The starting design was an antibody Fv set against a PilZ domain-containing protein from Bacillaceae.

Target: MRYKREEAFRFQFRTPLEATVKIIHLNRKKQETPSFPAAIMDISPNGTKFKSPMDIAIDENQYLMEISFNLDEKSIRMLGEPVWKKSVGSHSIYGFNGLEDEQTRCEIIQALKEYSKKLYHDLKTKQ

Starting design: VH: EVQLQQSGTVLARPGTSVKMSCKASGYSFRRSTIHWVKQRPGQGLEWIGSINIKNGDTNYKQKFKGKAKLTAVTSASTAYMEVNSLTNEDSAVYYCTRSVGGGTLFYWGQGTLVTVSA VL: DIQMTQTTSSLSASLGDRVTIGCRASQDIDKELNWYQQKPDGAVRLLIYYADRLFSGVPSRFSGSGSGTHFSLTISNLEQEDIGTYFCHQYYDDPLTFGSGTKLEIK

Computed backbone of the complex, before any changes:
Amino acid sequence: MRYKREEAFRFQFRTPLEATVKIIHLNRKKQETPSFPAAIMDISPNGTKFKSPMDIAIDENQYLMEISFNLDEKSIRMLGEPVWKKSVGSHSIYGFNGLEDEQTRCEIIQALKEYSKKLYHDLKTKQ
Amino acid sequence: EVQLQQSGTVLARPGTSVKMSCKASGYSFRRSTIHWVKQRPGQGLEWIGSINIKNGDTNYKQKFKGKAKLTAVTSASTAYMEVNSLTNEDSAVYYCTRSVGGGTLFYWGQGTLVTVSA
Amino acid sequence: DIQMTQTTSSLSASLGDRVTIGCRASQDIDKELNWYQQKPDGAVRLLIYYADRLFSGVPSRFSGSGSGTHFSLTISNLEQEDIGTYFCHQYYDDPLTFGSGTKLEIK
């Protein structure tokens, strides 16, 4: 399958979007750990960049994770994996690749369109 | 454009070994886990085991421990499976598949047919 | 080991039909269930993962549902290219196991 037909739209949040992350698998073994907090800095239909105080050993281990967030009244859950990490003080910033999921991709596109409309309207009414 | 290209058909004699290959392209091999699946003629799919490319860890279904050996050469983006002490029960199509993060087998090779006969 | 049971071993349907294929796990596997299609020539591809997530490039007429022990795959508006064998698969625990398959024929 080719995934180059649509350019990934990347949206940066002025205020990072609150999210939670749950580790589903560690090295293919089911995990029963609680979710932990994260903040999405930017998002595309195929992934996110998020920050979190949780330190995840992505260089040593394979993870399957679920990031959950609300975007314009839609509850969205993206399954994926962390692919890079940058430590910044007491937090780490992670690049997160979503697993290929056509429904989630479409939900994110739709939610971002509605979110962007609300931002544009709010900016116009402040004038 | 993720592809797994497997080596060609093997005709083998009982008691010998076969080593087959699975070459990956279009995705980061280092973050992959490669799985191997057996299918005998007219039968379903049976998982053999997996190899975590990042750290080299292997995991096998109990019946294949000592029977199959999984290895990889990361610089060549190629995984291998060797099946030893071949019998007629080893005659099957063997698929390699790759997963990322979990056990979902996202991409499949075309299969390698192994026929064991005297 | 977790056993995966597909109650229907073969199924005959007409073009345009809506078909549903069931799969039962011998224990609770949450949503760690996938569906694969094997074409008559042996080619295997992923259709649905995590019980209900559609893999990219798979037609939207395929859908999955369920959690725990009962799962189903639905094919709407059946097409000729849908001929093949459909397998469910759990990855909740090793060894990974597949259902015995449901062969779909078009008549």
């Amino acid at each position: 399958m080719r995934y180059k037909r649509e350019e990934a739209f990347r949206f940066q949040f002025r205020t990072p979007l609150e999210a939670t992350v749950k580790i589903i698998h560690l090295n293919r073994k089911k995990q029963e750990t609680p979710s932990f907090p994260a903040a999405i800095m930017d998002i595309s239909p195929n992934g996110t960049k998020f920050k979190s105080p949780m330190d995840i050993a992505i260089d040593e281990n394979q993870y399957l994770m679920e990031i959950s967030f609300n975007l314009d009244e839609k509850s969205i859950r993206m399954l994926g994996e962390p692919v890079w990490k940058k430590s910044v003080g007491s937090h780490s910033i992670y690049g997160f690749n979503g697993l290929e999921d056509e429904q989630t991709r479409c939900e994110i596109i739709q939610a971002l369109k509605e979110y962007s409309k609300k931002l544009y309207h709010d900016l116009k009414t402040k004038q | 454009e993720v592809q797994l290209q497997q080596s060609g058909t093997v005709l083998a004699r009982p008691g010998t070994s076969v080593k087959m290959s699975c070459k990956a392209s279009g995705y980061s091999f280092r973050r992959s886990t490669i799985h191997w699946v057996k299918q005998r003629p007219g039968q379903g799919l049976e998982w053999i085991g997996s190899i975590n490319i990042k750290n080299g860890d292997t995991n096998y279904k109990q019946k294949f421990k000592g029977k199959a050996k999984l290895t990889a050469v990361t610089s060549a983006s190629t995984a291998y499976m060797e099946v030893n002490s071949l019998t007629n029960e080893d005659s099957a199509v063997y698929y390699c598949t790759r997963s990322v993060g979990g056990g979902t087998l996202f991409y499949w090779g075309q299969g390698t047919l192994v026929t064991v006969s005297a | 080991d977790i056993q995966m049971t597909q109650t229907t071993s073969s199924l005959s349907a007409s073009l345009g039909d809506r078909v549903t294929i069931g799969c039962r796990a011998s224990q609770d596997i949450d949503k760690e269930l996938n569906w694969y299609q094997q074409k008559p020539d042996g080619a295997v591809r992923l259709l649905i993962y995590y019980a209900d997530r559609l893999f990219s490039g798979v037609p939207s007429r395929f859908s999955g549902s369920g959690s725990g022990t009962h799962f189903s795959l639905t094919i709407s508006n059946l097409e000729q290219e849908d001929i093949g064998t459909y397998f469910c698969h759990q990855y909740y625990d090793d060894p990974l196991t597949f259902g015995s398959g449901t062969k779909l024929e078009i008549k």

Antibody residues are marked HC (heavy chain) or LC (light chain) and numbered sequentially along each chain, rather than by an antibody scheme. Unmarked residues belong to the target. All structures, and all verdicts on binding, came from computation rather than experiment.

The HC loops sat against Arg28, Gln62 and Glu81. The LC met His25 and Lys30, and laid its second loop along Leu79 and the stretch from Leu99 to Glu102.

## Variant 1: HC 101 and LC 91

HC glycine 101, whose backbone hydrogen-bonded to that of Leu64, went to leucine, and LC tyrosine 91, which rested on His25, to threonine. Predicted binding was far weaker. No reliable pose emerged, though crowding beside the target strand or lost aromatic packing could be responsible.

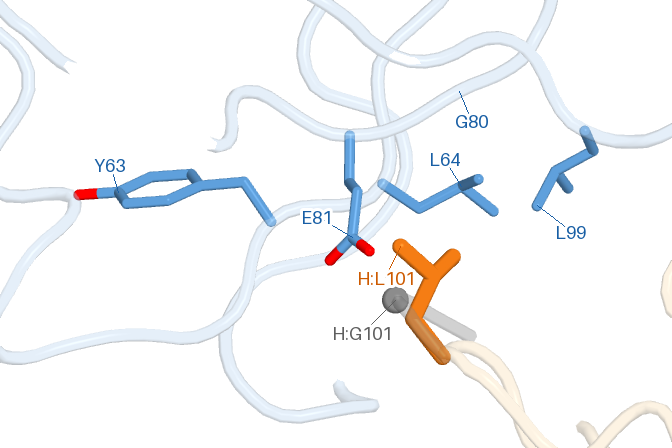
HC glycine 101 to leucine near Leu64 and Glu81, with the old residue in gray, the new in orange and the target in blue. Only one of the repeated predictions is pictured each time, with dashes for its possible hydrogen bonds; the description keeps to bonds found in a majority of the models.

## Variant 2: HC 54

HC lysine 54 to asparagine replaced a side chain that lay against Asp59 and hydrogen-bonded to its backbone. The edit was predicted to be tolerated, with no real gain. HC Asn54 made no lasting contact, while HC Arg31 switched its salt bridge from Glu81 to Asp59, perhaps compensating. The starting design stayed.

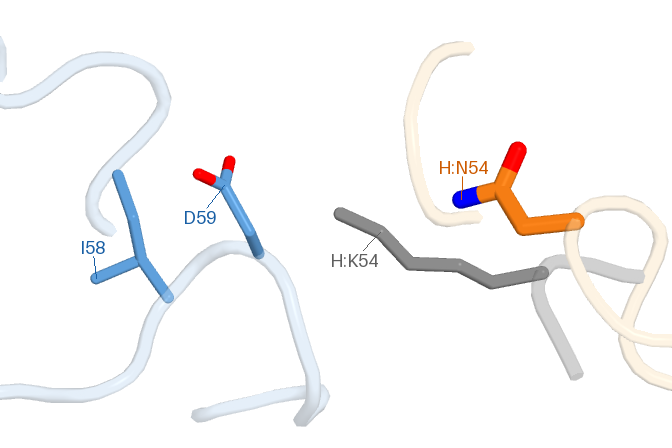
HC lysine 54 to asparagine, with Ile58 and Asp59.

## Variant 3: LC 49 and 53

LC tyrosine 49 went to arginine and LC arginine 53 to histidine. The tyrosine had lain on Leu99 and Glu100, and the arginine had formed salt bridges with Glu66 and Asp101. Computed binding dropped sharply, leaving no trustworthy pose. Histidine, short and mostly neutral, would struggle to bridge those acids, but either edit could have been at fault.

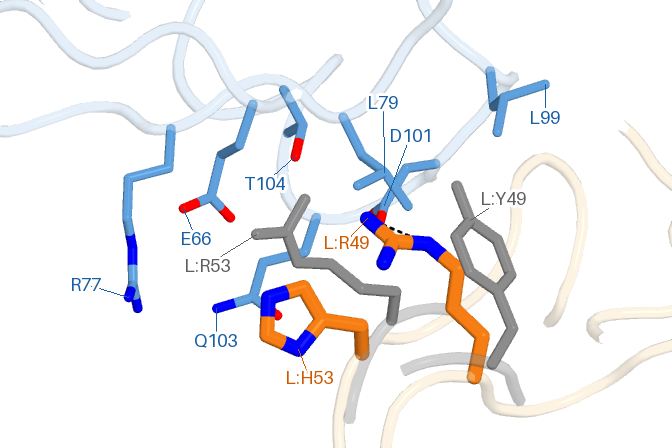
LC tyrosine 49 to arginine and arginine 53 to histidine, near Glu66, Leu99 and Asp101.

## Variant 4: HC 32 and 101

HC serine 32 to proline came with HC glycine 101 to phenylalanine. The original residues had hydrogen-bonded through their backbones to Gln62 and Leu64, respectively. The pair was predicted to be severely damaging, and the Fv could not be placed with confidence. Proline constrains the backbone, and phenylalanine may have been too bulky.

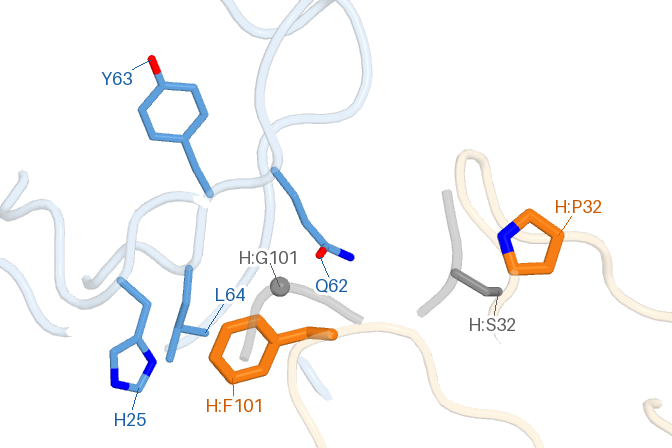
HC serine 32 to proline and glycine 101 to phenylalanine, near Gln62 and Leu64.

## Variant 5: HC 50 and 55

HC serine 50, hydrogen-bonded to Arg28, went to aspartate, and HC asparagine 55, which had no regular partner, to tyrosine. This was expected to reduce affinity greatly. An acid near arginine sounds attractive, but burying charge can be costly. Without a dependable pose, the cause stayed open.

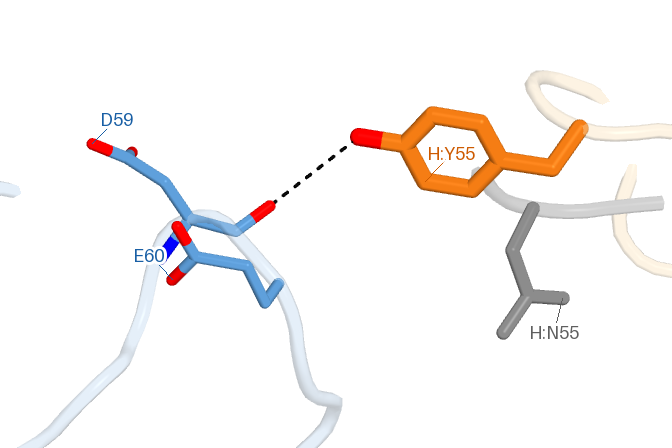
HC asparagine 55 to tyrosine, with Asp59 and Glu60.

## Variant 6: HC 50 and 107

HC serine 50 to glycine was paired with HC tyrosine 107 to tryptophan. The serine had hydrogen-bonded to Arg28, and the tyrosine to Glu100. Predicted binding was stronger, and this became the best design so far. HC Gly50 had no stable contact and HC Trp107 only grazed Glu100, so the contacts did not explain the gain.

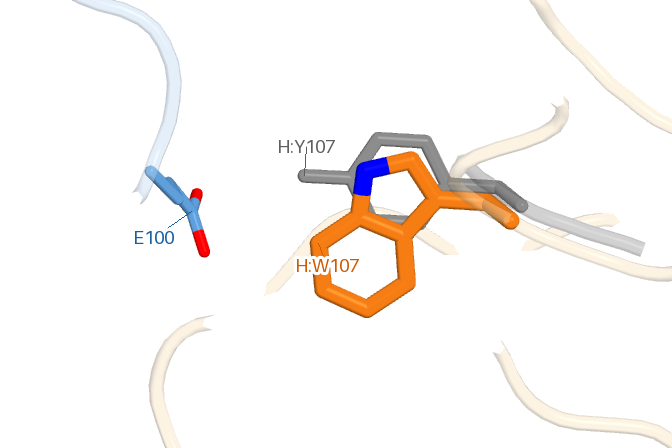
HC tyrosine 107 to tryptophan, with Glu100.

## Variant 7: HC 107

HC tryptophan 107 to tyrosine reversed the edit at the residue brushing Glu100, keeping HC Gly50. Computed binding went down even though the hydrogen bond to Glu100 returned. Tryptophan was therefore useful in its own right and stayed. It may have supported the loop, though the contacts offered no clear reason.

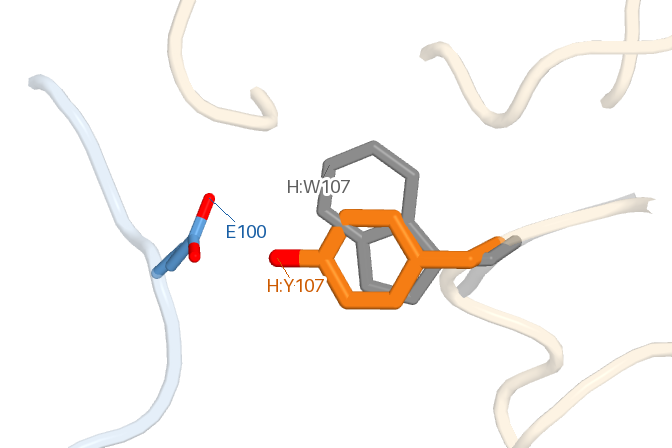
HC tryptophan 107 to tyrosine, with Glu100.

## Variant 8: LC 53 and 55

LC arginine 53, the partner of Glu66 and Asp101, went to tyrosine, and LC phenylalanine 55, which leaned on Glu100, to leucine. Together they were predicted to destabilize the complex badly, and no convincing pose remained. As in variant 3, losing the positive charge between those acids was a plausible but unisolated cause.

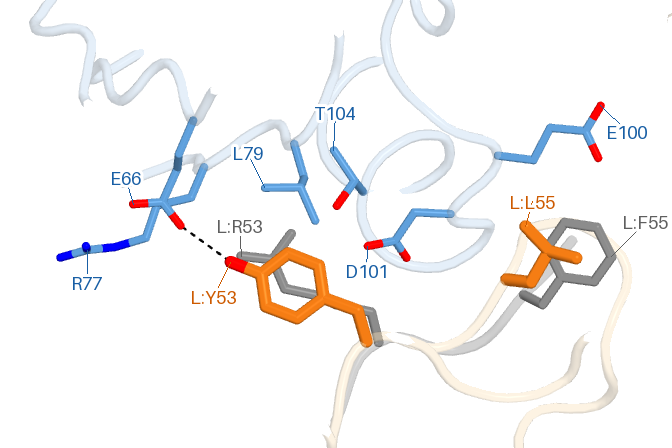
LC arginine 53 to tyrosine and phenylalanine 55 to leucine, near Glu66, Glu100 and Asp101.

## Variant 9: HC 31 and 59

HC arginine 31 went to alanine and HC asparagine 59 to tryptophan. In the best design so far, the arginine lay against Val83 and the asparagine skimmed Arg28. Predicted binding was much weaker, with the pose uncertain. Alanine may have given up useful reach, or tryptophan may have crowded Arg28.

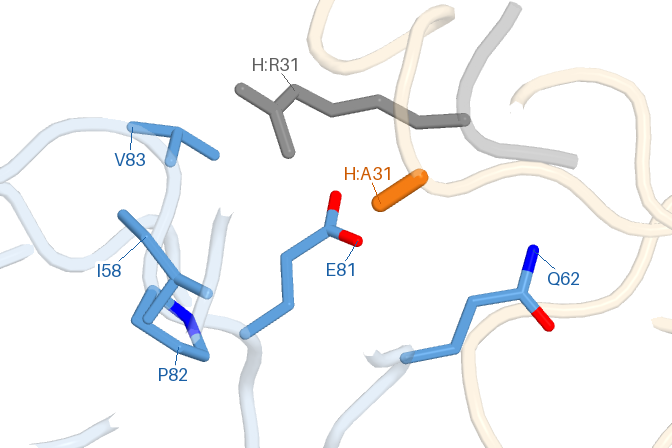
HC arginine 31 to alanine, near Gln62, Glu81 and Val83.

## Variant 10: HC 33 and LC 94

HC threonine 33, hydrogen-bonded to Gln62, went to isoleucine, and LC aspartate 94, salt-bridged to Arg28, to glycine. Computed binding fell steeply, and no credible pose was found. Neither replacement could supply the original polar side-chain contact, which probably mattered for at least one of them.

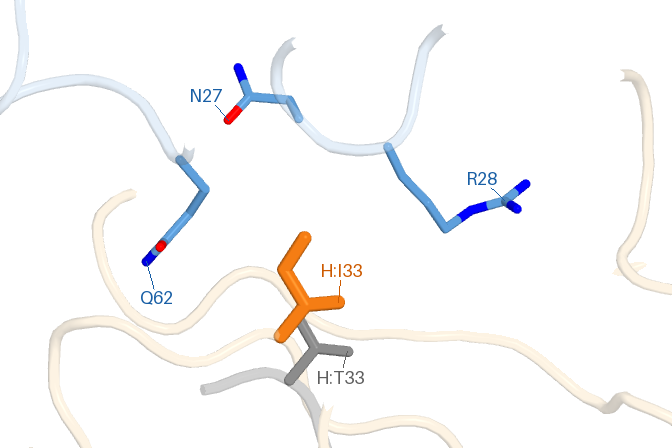
HC threonine 33 to isoleucine, with Asn27, Arg28 and Gln62.

## Variant 11: LC 32

LC glutamate 32 to aspartate shortened an acid that hydrogen-bonded to His25 and formed a salt bridge with Lys30. The edit was predicted to be highly advantageous and was carried forward. LC Asp32 kept both interactions and also nestled against Lys30, while HC Thr33 settled onto Arg28 and LC Leu54 onto Glu102. The shorter, less flexible side chain probably allowed a closer fit with the same charge.

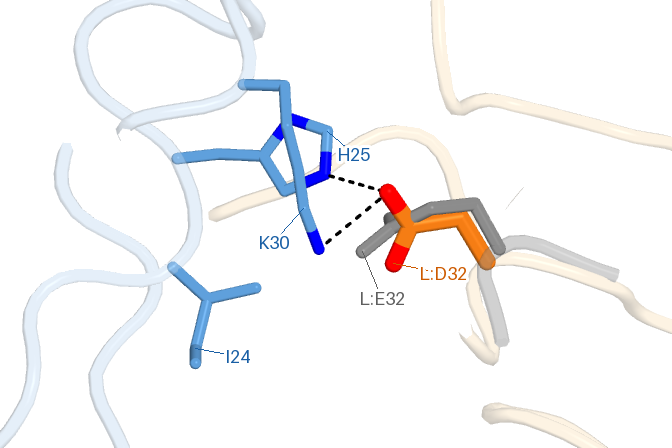
LC glutamate 32 to aspartate, with Ile24, His25 and Lys30.

## Variant 12: HC 31 and LC 92

HC arginine 31 to isoleucine came with LC tyrosine 92 to histidine. The arginine now had a salt bridge to Glu81 and contacts with Gln62 and Val83, while the tyrosine rested on Lys30. The pair was expected to reduce affinity and was not kept. LC His92 still met Lys30, but HC Ile31 lay against Asn61 and Gln62 with no salt bridge. HC Ser32 and HC Asn52 also lost their hydrogen bonds to Gln62, suggesting that the HC edit disturbed this polar network.

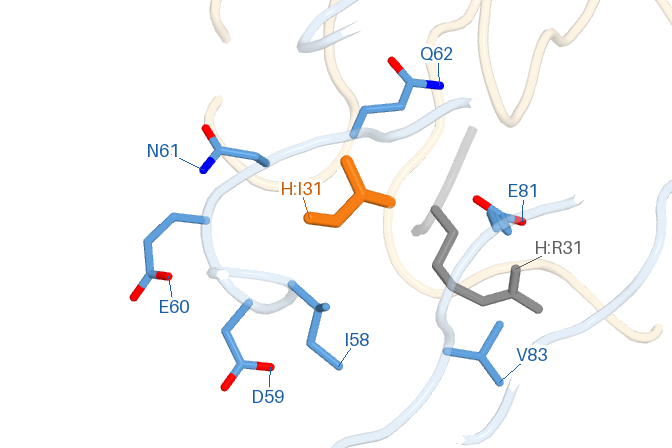
HC arginine 31 to isoleucine, near Asn61, Gln62 and Glu81.

## Variant 13: LC 49 and 50

LC tyrosine 49 went to phenylalanine and LC tyrosine 50 to histidine. The former had covered Leu99 and Glu100, hydrogen-bonding to the Glu100 backbone, and the latter had touched Leu79. These edits were predicted to stabilize the complex, and both were kept. LC Phe49 extended its packing to Leu79 and Asp101, and LC His50 stayed on Leu79. New hydrogen bonds joined the backbones of LC Ser56 and Glu100, and linked LC Leu54 to Gln103. The smaller side chains together may have let the loop sit closer.

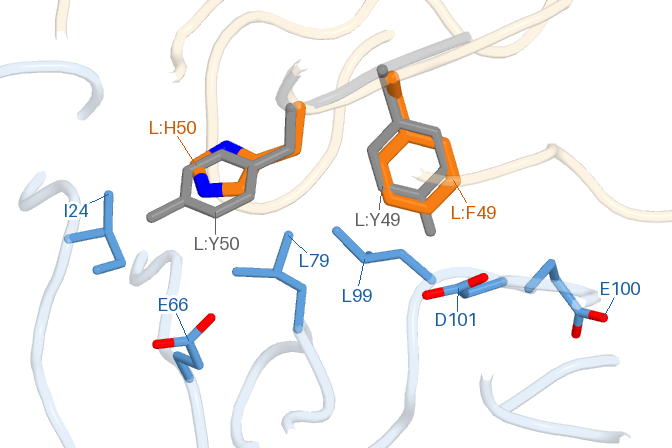
LC tyrosine 49 to phenylalanine and tyrosine 50 to histidine, near Leu79, Leu99 and Glu100.

## Variant 14: HC 26 and LC 54

HC glycine 26, without a lasting target contact, went to alanine. LC leucine 54, which touched Glu102 and hydrogen-bonded through its backbone to Glu102 and Gln103, went to tyrosine. Predicted binding was essentially unchanged, and neither edit was adopted. HC Ala26 still had no partner. LC Tyr54 kept the backbone bond to Glu102 and packed against Gln103, suggesting that the backbone mattered most here.

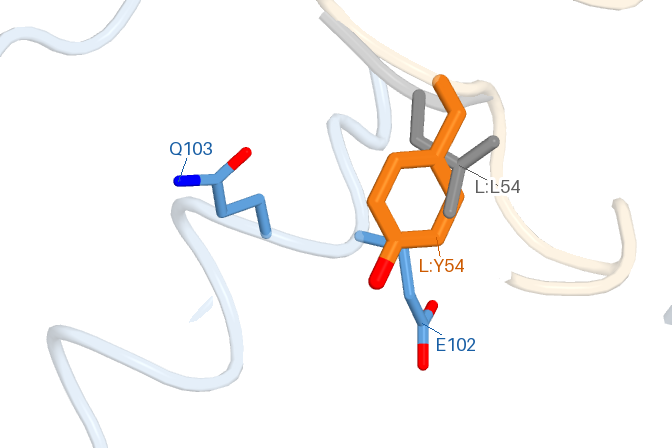
LC leucine 54 to tyrosine, with Glu102 and Gln103.

## What the target wanted

The best design overall was variant 13, with a confidently modelled interface and far stronger predicted binding than the start. It carried HC Gly50 and Trp107, and LC Asp32, Phe49 and His50.

Final design: VH: EVQLQQSGTVLARPGTSVKMSCKASGYSFRRSTIHWVKQRPGQGLEWIGGINIKNGDTNYKQKFKGKAKLTAVTSASTAYMEVNSLTNEDSAVYYCTRSVGGGTLFWWGQGTLVTVSA VL: DIQMTQTTSSLSASLGDRVTIGCRASQDIDKDLNWYQQKPDGAVRLLIFHADRLFSGVPSRFSGSGSGTHFSLTISNLEQEDIGTYFCHQYYDDPLTFGSGTKLEIK

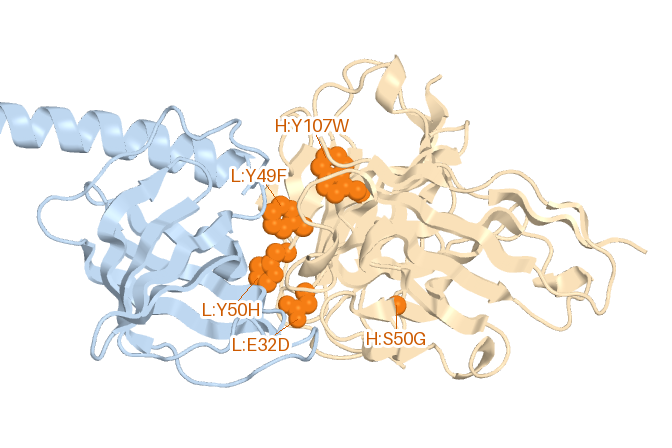
The whole final complex, with the target in pale blue, the binder in pale orange and side chains that differ from the start as orange spheres.

The predictions favored a short acid at LC 32 facing His25 and Lys30, and tryptophan over tyrosine at HC 107. Against the patch around Leu79 and Leu99, they favored phenylalanine and histidine together at LC 49 and 50.

They also favored keeping LC Arg53 between Glu66 and Asp101, HC Arg31 beside Glu81, HC Thr33 at Gln62 and LC Asp94 at Arg28, although these were only changed in paired edits. HC 54 and LC 54 appeared more forgiving. The changes to avoid, on the same paired evidence, were adding bulk at HC Gly101 and stripping away those charged and polar partners.